Client: The target is the acyl carrier protein from Streptomyces.

Target sequence: MADDTAETIGALPLPAPDDEEPLASTVRAEWTAALGLDDVPGNASFFEVGGHSLAVIRLLARIERQLGVKLAVAEFFDAPTLESFTAAVAARQPRAARGRVRGRL

Starting minibinder: PSPPVRRLIAIIDRHLRVALEARRRATTDDERREVKLAVGAAILMGKKFGPEDAQVRRIVRFAERALEVPEDEFDAEIEKAIAVARQ

In silico complex, binder last:
């Protein structure tokens, strides 16, 4: 019986190359927590699924605390879906640019 | 106003009401700053998504004044913005 690869990230140097970024998982967790939802489509607008401006303010503060990325509210309105917000956060992690580009497109 | 603008106004009204409720519960300077930032976000939403609508512009004007007046006048200006939103 093969165990799931449940290797603890903190005990090992790095996950495998080309793995999903932990950034995306972190942003999704904060996004869904800010909305009080368990499941949010990546292409749904924050405001269409019940988000409001105080929730945005708190979400941005949490992202800054956890990931070191500061976004203005105006930038949030230009990227108001989970998918677009995640991309905007990733683009603003200068120290995390390693492995950033993989020509999937 | 058109259906999309009516939805925008309802959203702004709710955001301003949530902000007032948060202000009434706020006990720290950081919490009070969060409330003002949330009002600023609602202003930006009105300007971005409904800048040509007269009712939206009136709501935004009162919300902007709330950020410019002394703290003891803040709630009154937000209540004026909410009153316009409910018209």
């Amino acid at each position: 019986m093969a165990d799931d690869t449940a290797e603890t990230i903190g005990a090992l140097p790095l996950p495998a190359p080309d793995d999903e970024e932990p950034l995306a998982s972190t942003v999704r967790a904060e996004w869904t927590a800010a909305l009080g939802l368990d499941d949010v489509p990546g292409n749904a607008s924050f405001f269409e699924v019940g988000g409001h401006s105080l929730a945005v303010i708190r979400l941005l503060a949490r992202i800054e605390r956890q990931l070191g990325v500061k976004l203005a509210v105006a930038e949030f309105f230009d990227a108001p879906t989970l998918e677009s917000f995640t991309a905007a956060v990733a683009a603003r992690q200068p120290r995390a640019a390693r492995g950033r580009v993989r020509g999937r497109l | 106003p058109s259906p999309p603008v009516r939805r925008l106004i309802a959203i702004i009204d709710r955001h301003l009401r949530v902000a007032l409720e948060a202000r009434r519960r706020a006990t720290t300077d950081d919490e009070r700053r969060e409330v003002k930032l949330a009002v600023g976000a609602a202003i930006l939403m009105g300007k971005k998504f409904g800048p040509e609508d007269a009712q939206v512009r009136r709501i935004v004007r009162f919300a902007e004044r709330a950020l410019e007046v002394p703290e003891d006048e803040f709630d009154a200006e937000i209540e004026k913005a909410i009153a316009v939103a409910r018209q």

Consultant: Every structure and binding effect discussed here is a computational prediction, not a measurement.

Client: The first candidate changes A41 and L44 in the binder's second helix, whose contacts are unknown because the starting design has no reliable pose. Is binding impaired by A41L with L44M?

Consultant: Yes, it is predicted to be impaired. This candidate also lacks a reliable pose, so contacts cannot explain why.

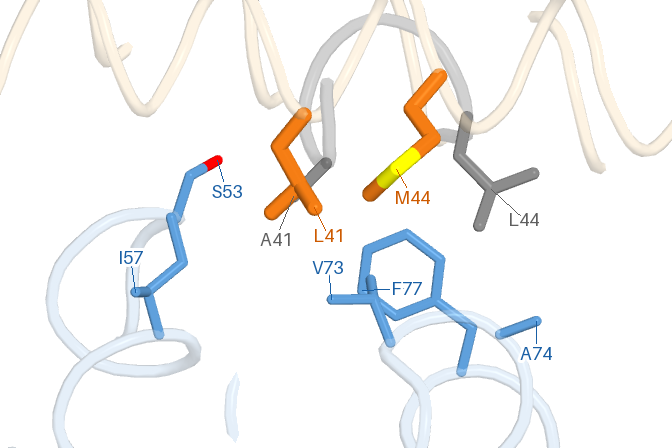
A41L and L44M near target S53, I57, V73, A74 and F77, with old side chains gray, new ones orange and target residues blue. Here and below, any dashes link polar atoms that lie close in one sampled model; the text goes by what most predictions agree on, which may be fewer bonds.

Client: True or false: relative to the starting design, L44K alone would favor binding.

Consultant: False; it is predicted to disfavor binding. The binder's placement stays uncertain, leaving the cause open.

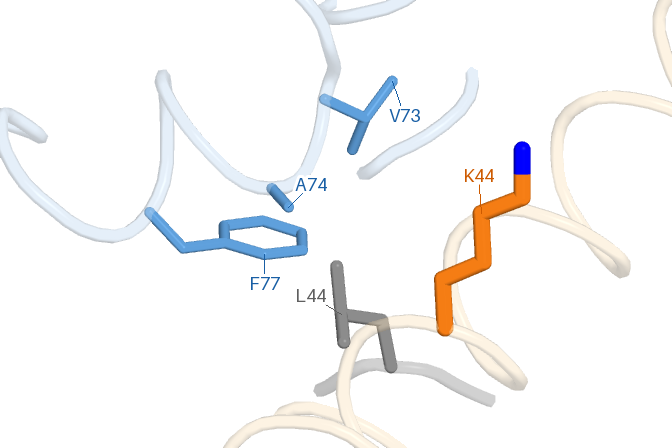
L44K near target V73, A74 and F77.

Client: Is the interaction likely to be reinforced by E34D with A41V, both in the second helix?

Consultant: No, likely undermined, the predictions say. There are again no dependable contacts to interpret, and the starting design stays.

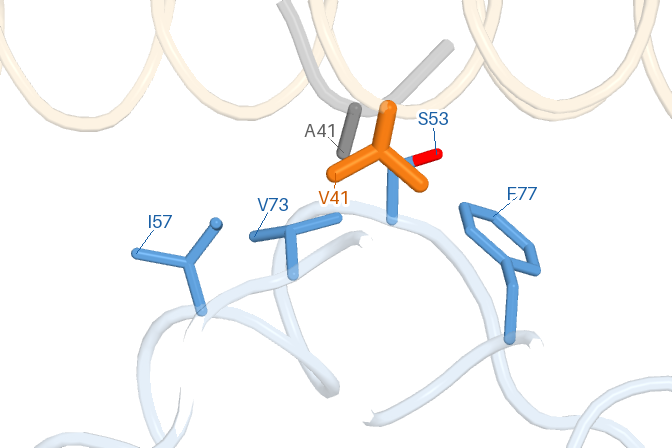
A41V near target S53, I57, V73 and F77.

Client: Is L37I with A41N, on that same helix, likely to be harmful to binding?

Consultant: Yes, harm is predicted, with no trustworthy pose to suggest a reason.

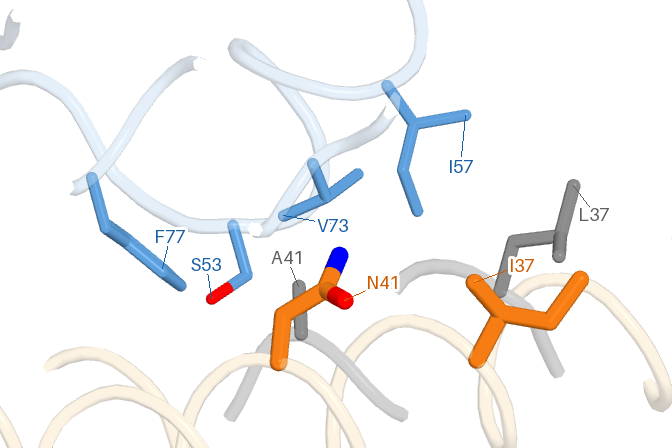
L37I and A41N near target S53, I57, V73 and F77.

Client: I'm curious whether L37Q with K48R, also in the second helix, holds the target more firmly than the starting design does.

Consultant: Yes, more firmly in the predictions, and a credible pose emerges. Binder Q37 rests against target I57. Binder R48 lies against target F77, hydrogen-bonds to the backbone of A74 and forms a salt bridge with D78. Arginine's broad, charged tip plausibly suits that combination, though neither substitution is tested alone here. Both carry forward.

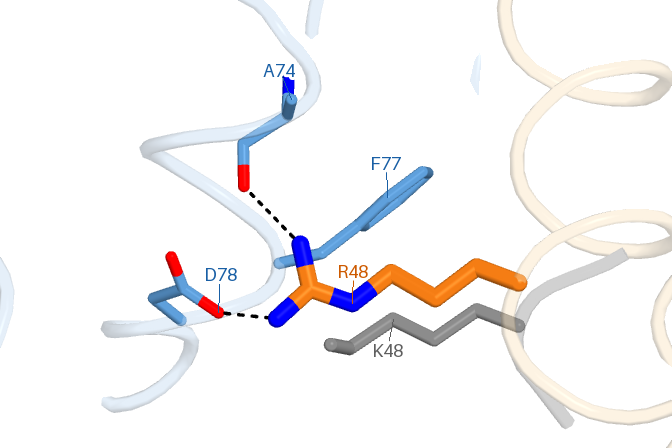
K48R near target A74, F77 and D78.

Client: In that design, binder A38 nestles against target S53 and L54, its backbone hydrogen-bonding to S53, while binder M45 touches target F47 and F77. Is the A38Y, M45R candidate a weaker or stronger partner?

Consultant: Much weaker, it appears from the predictions, with no dependable pose. Tyrosine may crowd a close approach, or arginine's charge may suit the aromatic patch poorly.

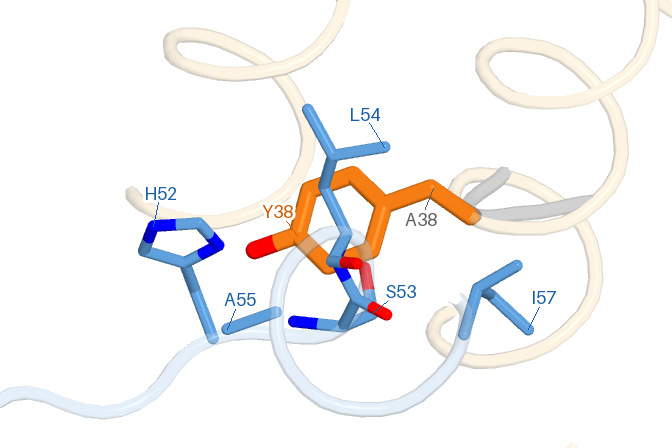
A38Y overlaid on the earlier pose, near target H52, S53, L54 and I57.

Client: Binder A41 contacts target V73. Is binding impaired by A41M?

Consultant: Yes, predicted binding falls below that of the best design so far, and the pose becomes uncertain. Space is probably limited here, which fits the earlier losses involving leucine, valine and asparagine.

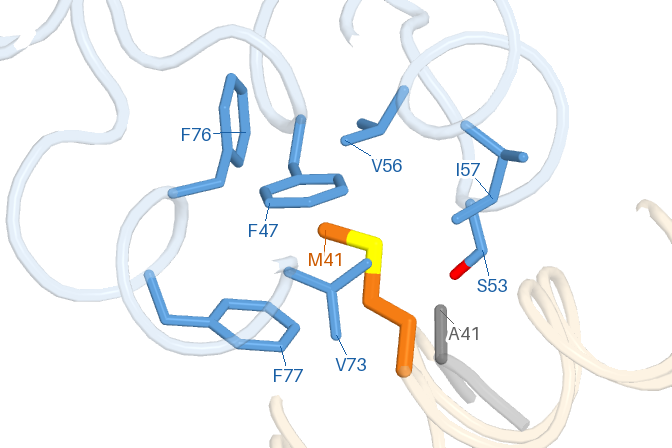
A41M near target F47, V56, V73, F76 and F77.

Client: Binder E34 forms a salt bridge with target R58, and binder L44 sits against target V73, A74 and F77. True or false: relative to the best design so far, E34W with L44K would favor binding.

Consultant: False; it is expected to disfavor binding greatly, and no clear pose remains. Losing a charge pair and putting lysine on a hydrophobic patch could both contribute.

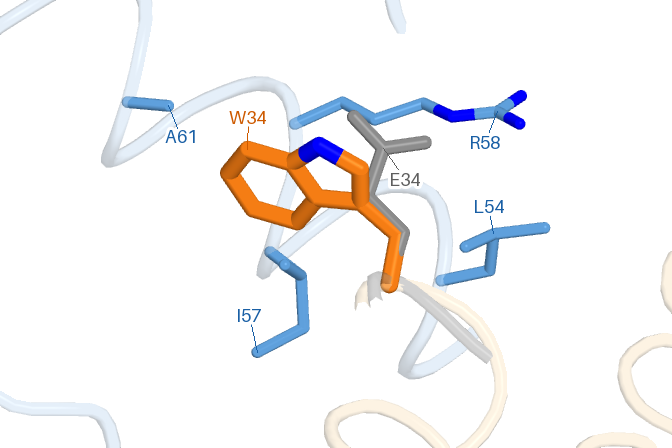
E34W overlaid on the earlier pose, near target L54, I57, R58 and A61.

Client: H15, in the binder's first helix, touches target F47, H52 and S53 and hydrogen-bonds to the S53 backbone. Is the interaction likely to be reinforced by H15F together with E34I, at the position that pairs with target R58?

Consultant: No, it is predicted to be severely undermined, without a reliable pose. Neither new side chain can make its predecessor's polar interaction, which may account for the loss.

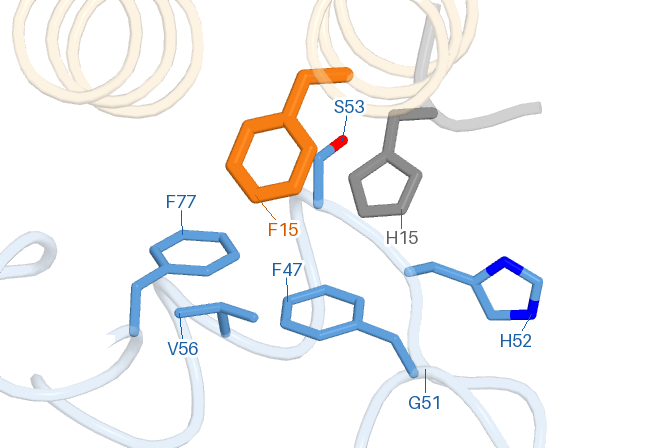
H15F near target F47, G51, H52 and S53.

Client: R23, in the binder's first helix, has no consistent target contact, while binder M45 meets target F47 and F77. Is R23H with M45G likely to be harmful to binding?

Consultant: No, it is predicted to be highly beneficial, and both substitutions carry forward. Binder H23 has no consistent contact either, and G45 only grazes target F77. Elsewhere, binder R14, V18 and E34 gain packing against target H52, L54 and R58, respectively. Removing methionine's bulk may let the helices settle closer, although the two substitutions' effects cannot be separated.

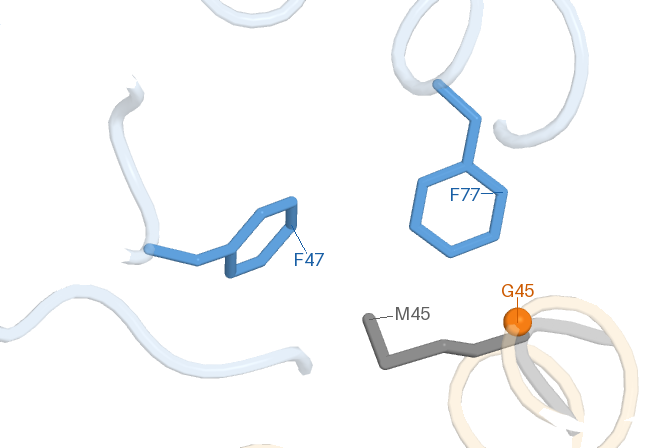
M45G near target F47 and F77.

Client: Binder Q37 leans on target I57. I'm curious whether reverting it, Q37L, leaves the target bound more firmly than the best design so far does.

Consultant: No, about as firmly, as modelled, so Q37 stays. Leucine also touches target I57, suggesting that either side chain supplies enough surface. This hints that K48R matters more in the earlier pair, though the surrounding design now differs.

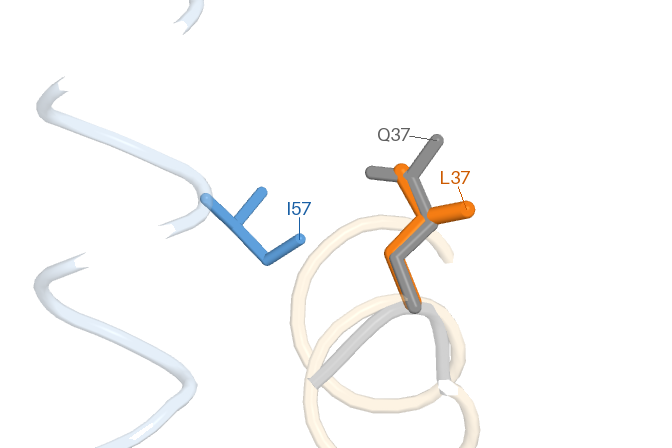
Q37L beside target I57.

Client: Binder A38 still meets target S53 and L54, with its backbone hydrogen bond to S53. Is the A38N candidate a weaker or stronger partner?

Consultant: Far weaker by prediction, and its placement is uncertain. This single substitution suggests that even modest extra bulk fits poorly where the binder's backbone approaches the target, consistent with the tyrosine candidate.

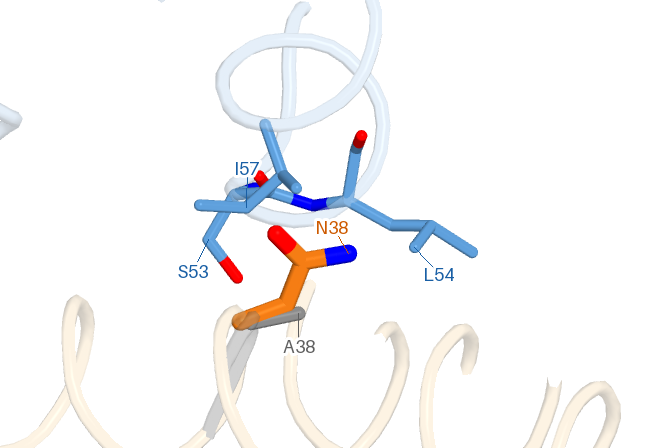
A38N overlaid on the earlier pose, near target S53, L54 and I57.

Client: F49, in the binder's second helix, contacts target F77. Is binding impaired by F49Y combined with A38L, beside target S53 and L54?

Consultant: Yes, heavily impaired in the predictions, with no convincing pose. Leucine may crowd position 38 as asparagine and tyrosine seem to, so the effect of the added hydroxyl at 49 remains unknown.

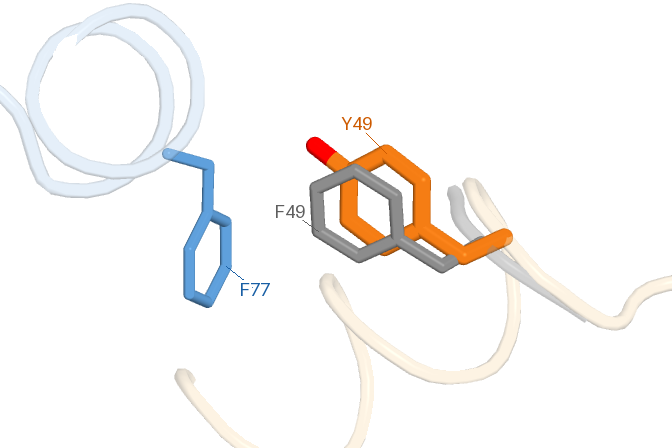
F49Y overlaid on the earlier pose, beside target F77.

Client: Binder H15 touches target F47, H52 and S53 and bonds to the S53 backbone. True or false: relative to the best design so far, H15S would favor binding.

Consultant: True, predicted binding improves, and H15S is kept. Serine retains the hydrogen bond and contact with target S53 while giving up F47 and H52. The bond seems to matter more than a ring, which also fits the phenylalanine candidate, and a smaller residue may make it with less crowding.

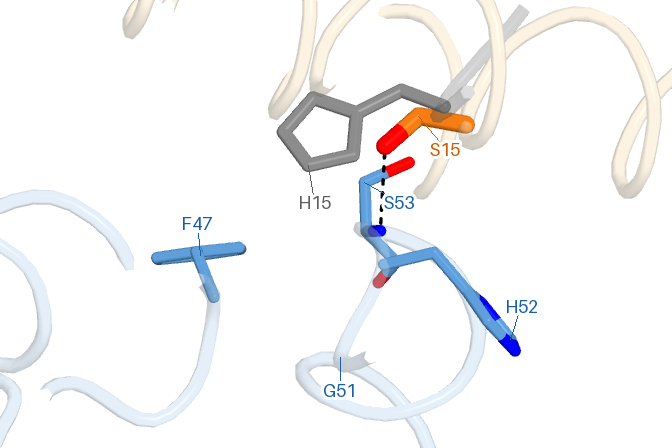
H15S near target F47, G51, H52 and S53.

Client: R14, in the binder's first helix, lies along target loop residues G50 and H52 and hydrogen-bonds to the G51 backbone. Binder A41 touches target V73. Is the interaction likely to be reinforced by R14M with A41P?

Consultant: No, it is computed to be badly undermined, leaving no dependable pose. Proline may distort the second helix, and methionine cannot supply arginine's side-chain hydrogen bond.

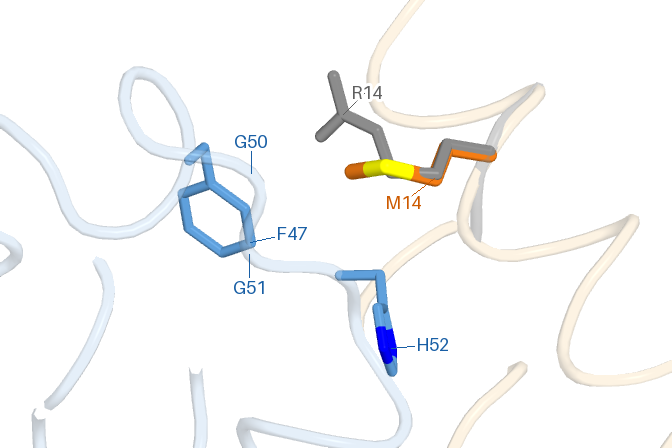
R14M overlaid on the earlier pose, near target F47, G50, G51 and H52.

Client: Is R14N alone, at that same loop contact, likely to be harmful to binding?

Consultant: No, it is predicted to be about neutral, and R14 stays. Asparagine only brushes target G50, G51 and H52, so arginine's hydrogen bond looks dispensable. That points toward proline as the problem in the previous candidate, without proving it.

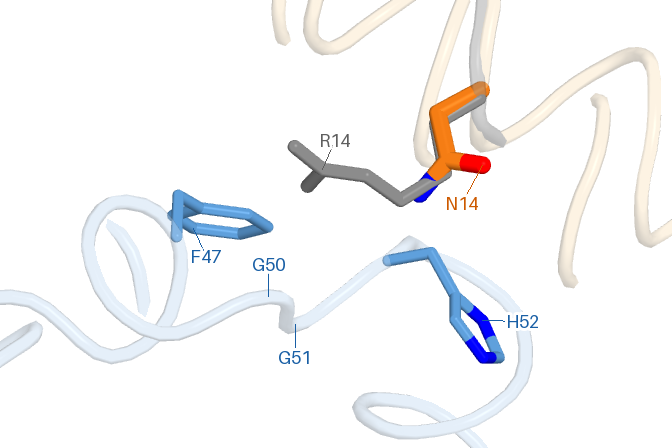
R14N near target F47, G50, G51 and H52.

Client: Which design is best overall?

Consultant: The one carrying H15S, R23H, L37Q, M45G and K48R. It has a confidently modelled interface and is predicted to bind far better than the starting design.

Final sequence: PSPPVRRLIAIIDRSLRVALEAHRRATTDDERREVKQAVGAAILGGKRFGPEDAQVRRIVRFAERALEVPEDEFDAEIEKAIAVARQ

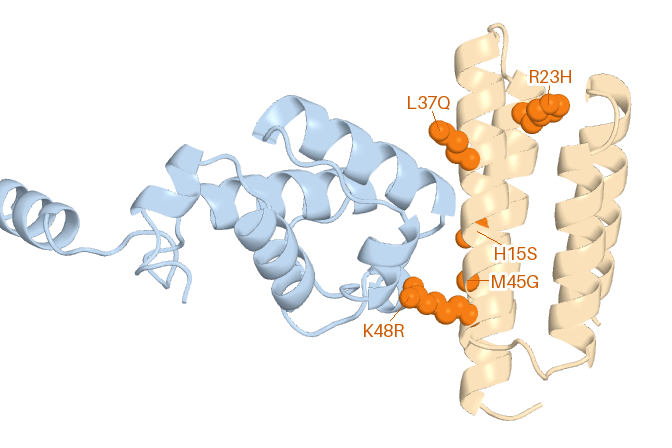
The whole final complex, with the target pale blue, the binder pale orange and side chains that differ from the start as orange spheres.

Client: What does this target want from a binder?

Consultant: The predictions favor a hydrophobic center flanked by complementary charges. On the binder's second helix, L44 covers target V73, A74 and F77, and binder F49 also meets that phenylalanine. On either side, binder E34 pairs with target R58 and binder R48 with target D78. From the first helix, binder I11 touches target F47, and binder V18 touches target H52 and L54.

They also favor small residues where the proteins come close: alanine at binder positions 38 and 41, a hydrogen-bonding serine at 15, and possibly glycine at 45, whose gain comes paired with R23H. Position 14 accepts arginine or asparagine, and 37 glutamine or leucine.

The clearest things to avoid are larger side chains at 38 or 41 and lysine at 44. Proline at 41, phenylalanine at 15 and replacing E34 also look unfavorable, though that evidence comes only from paired substitutions.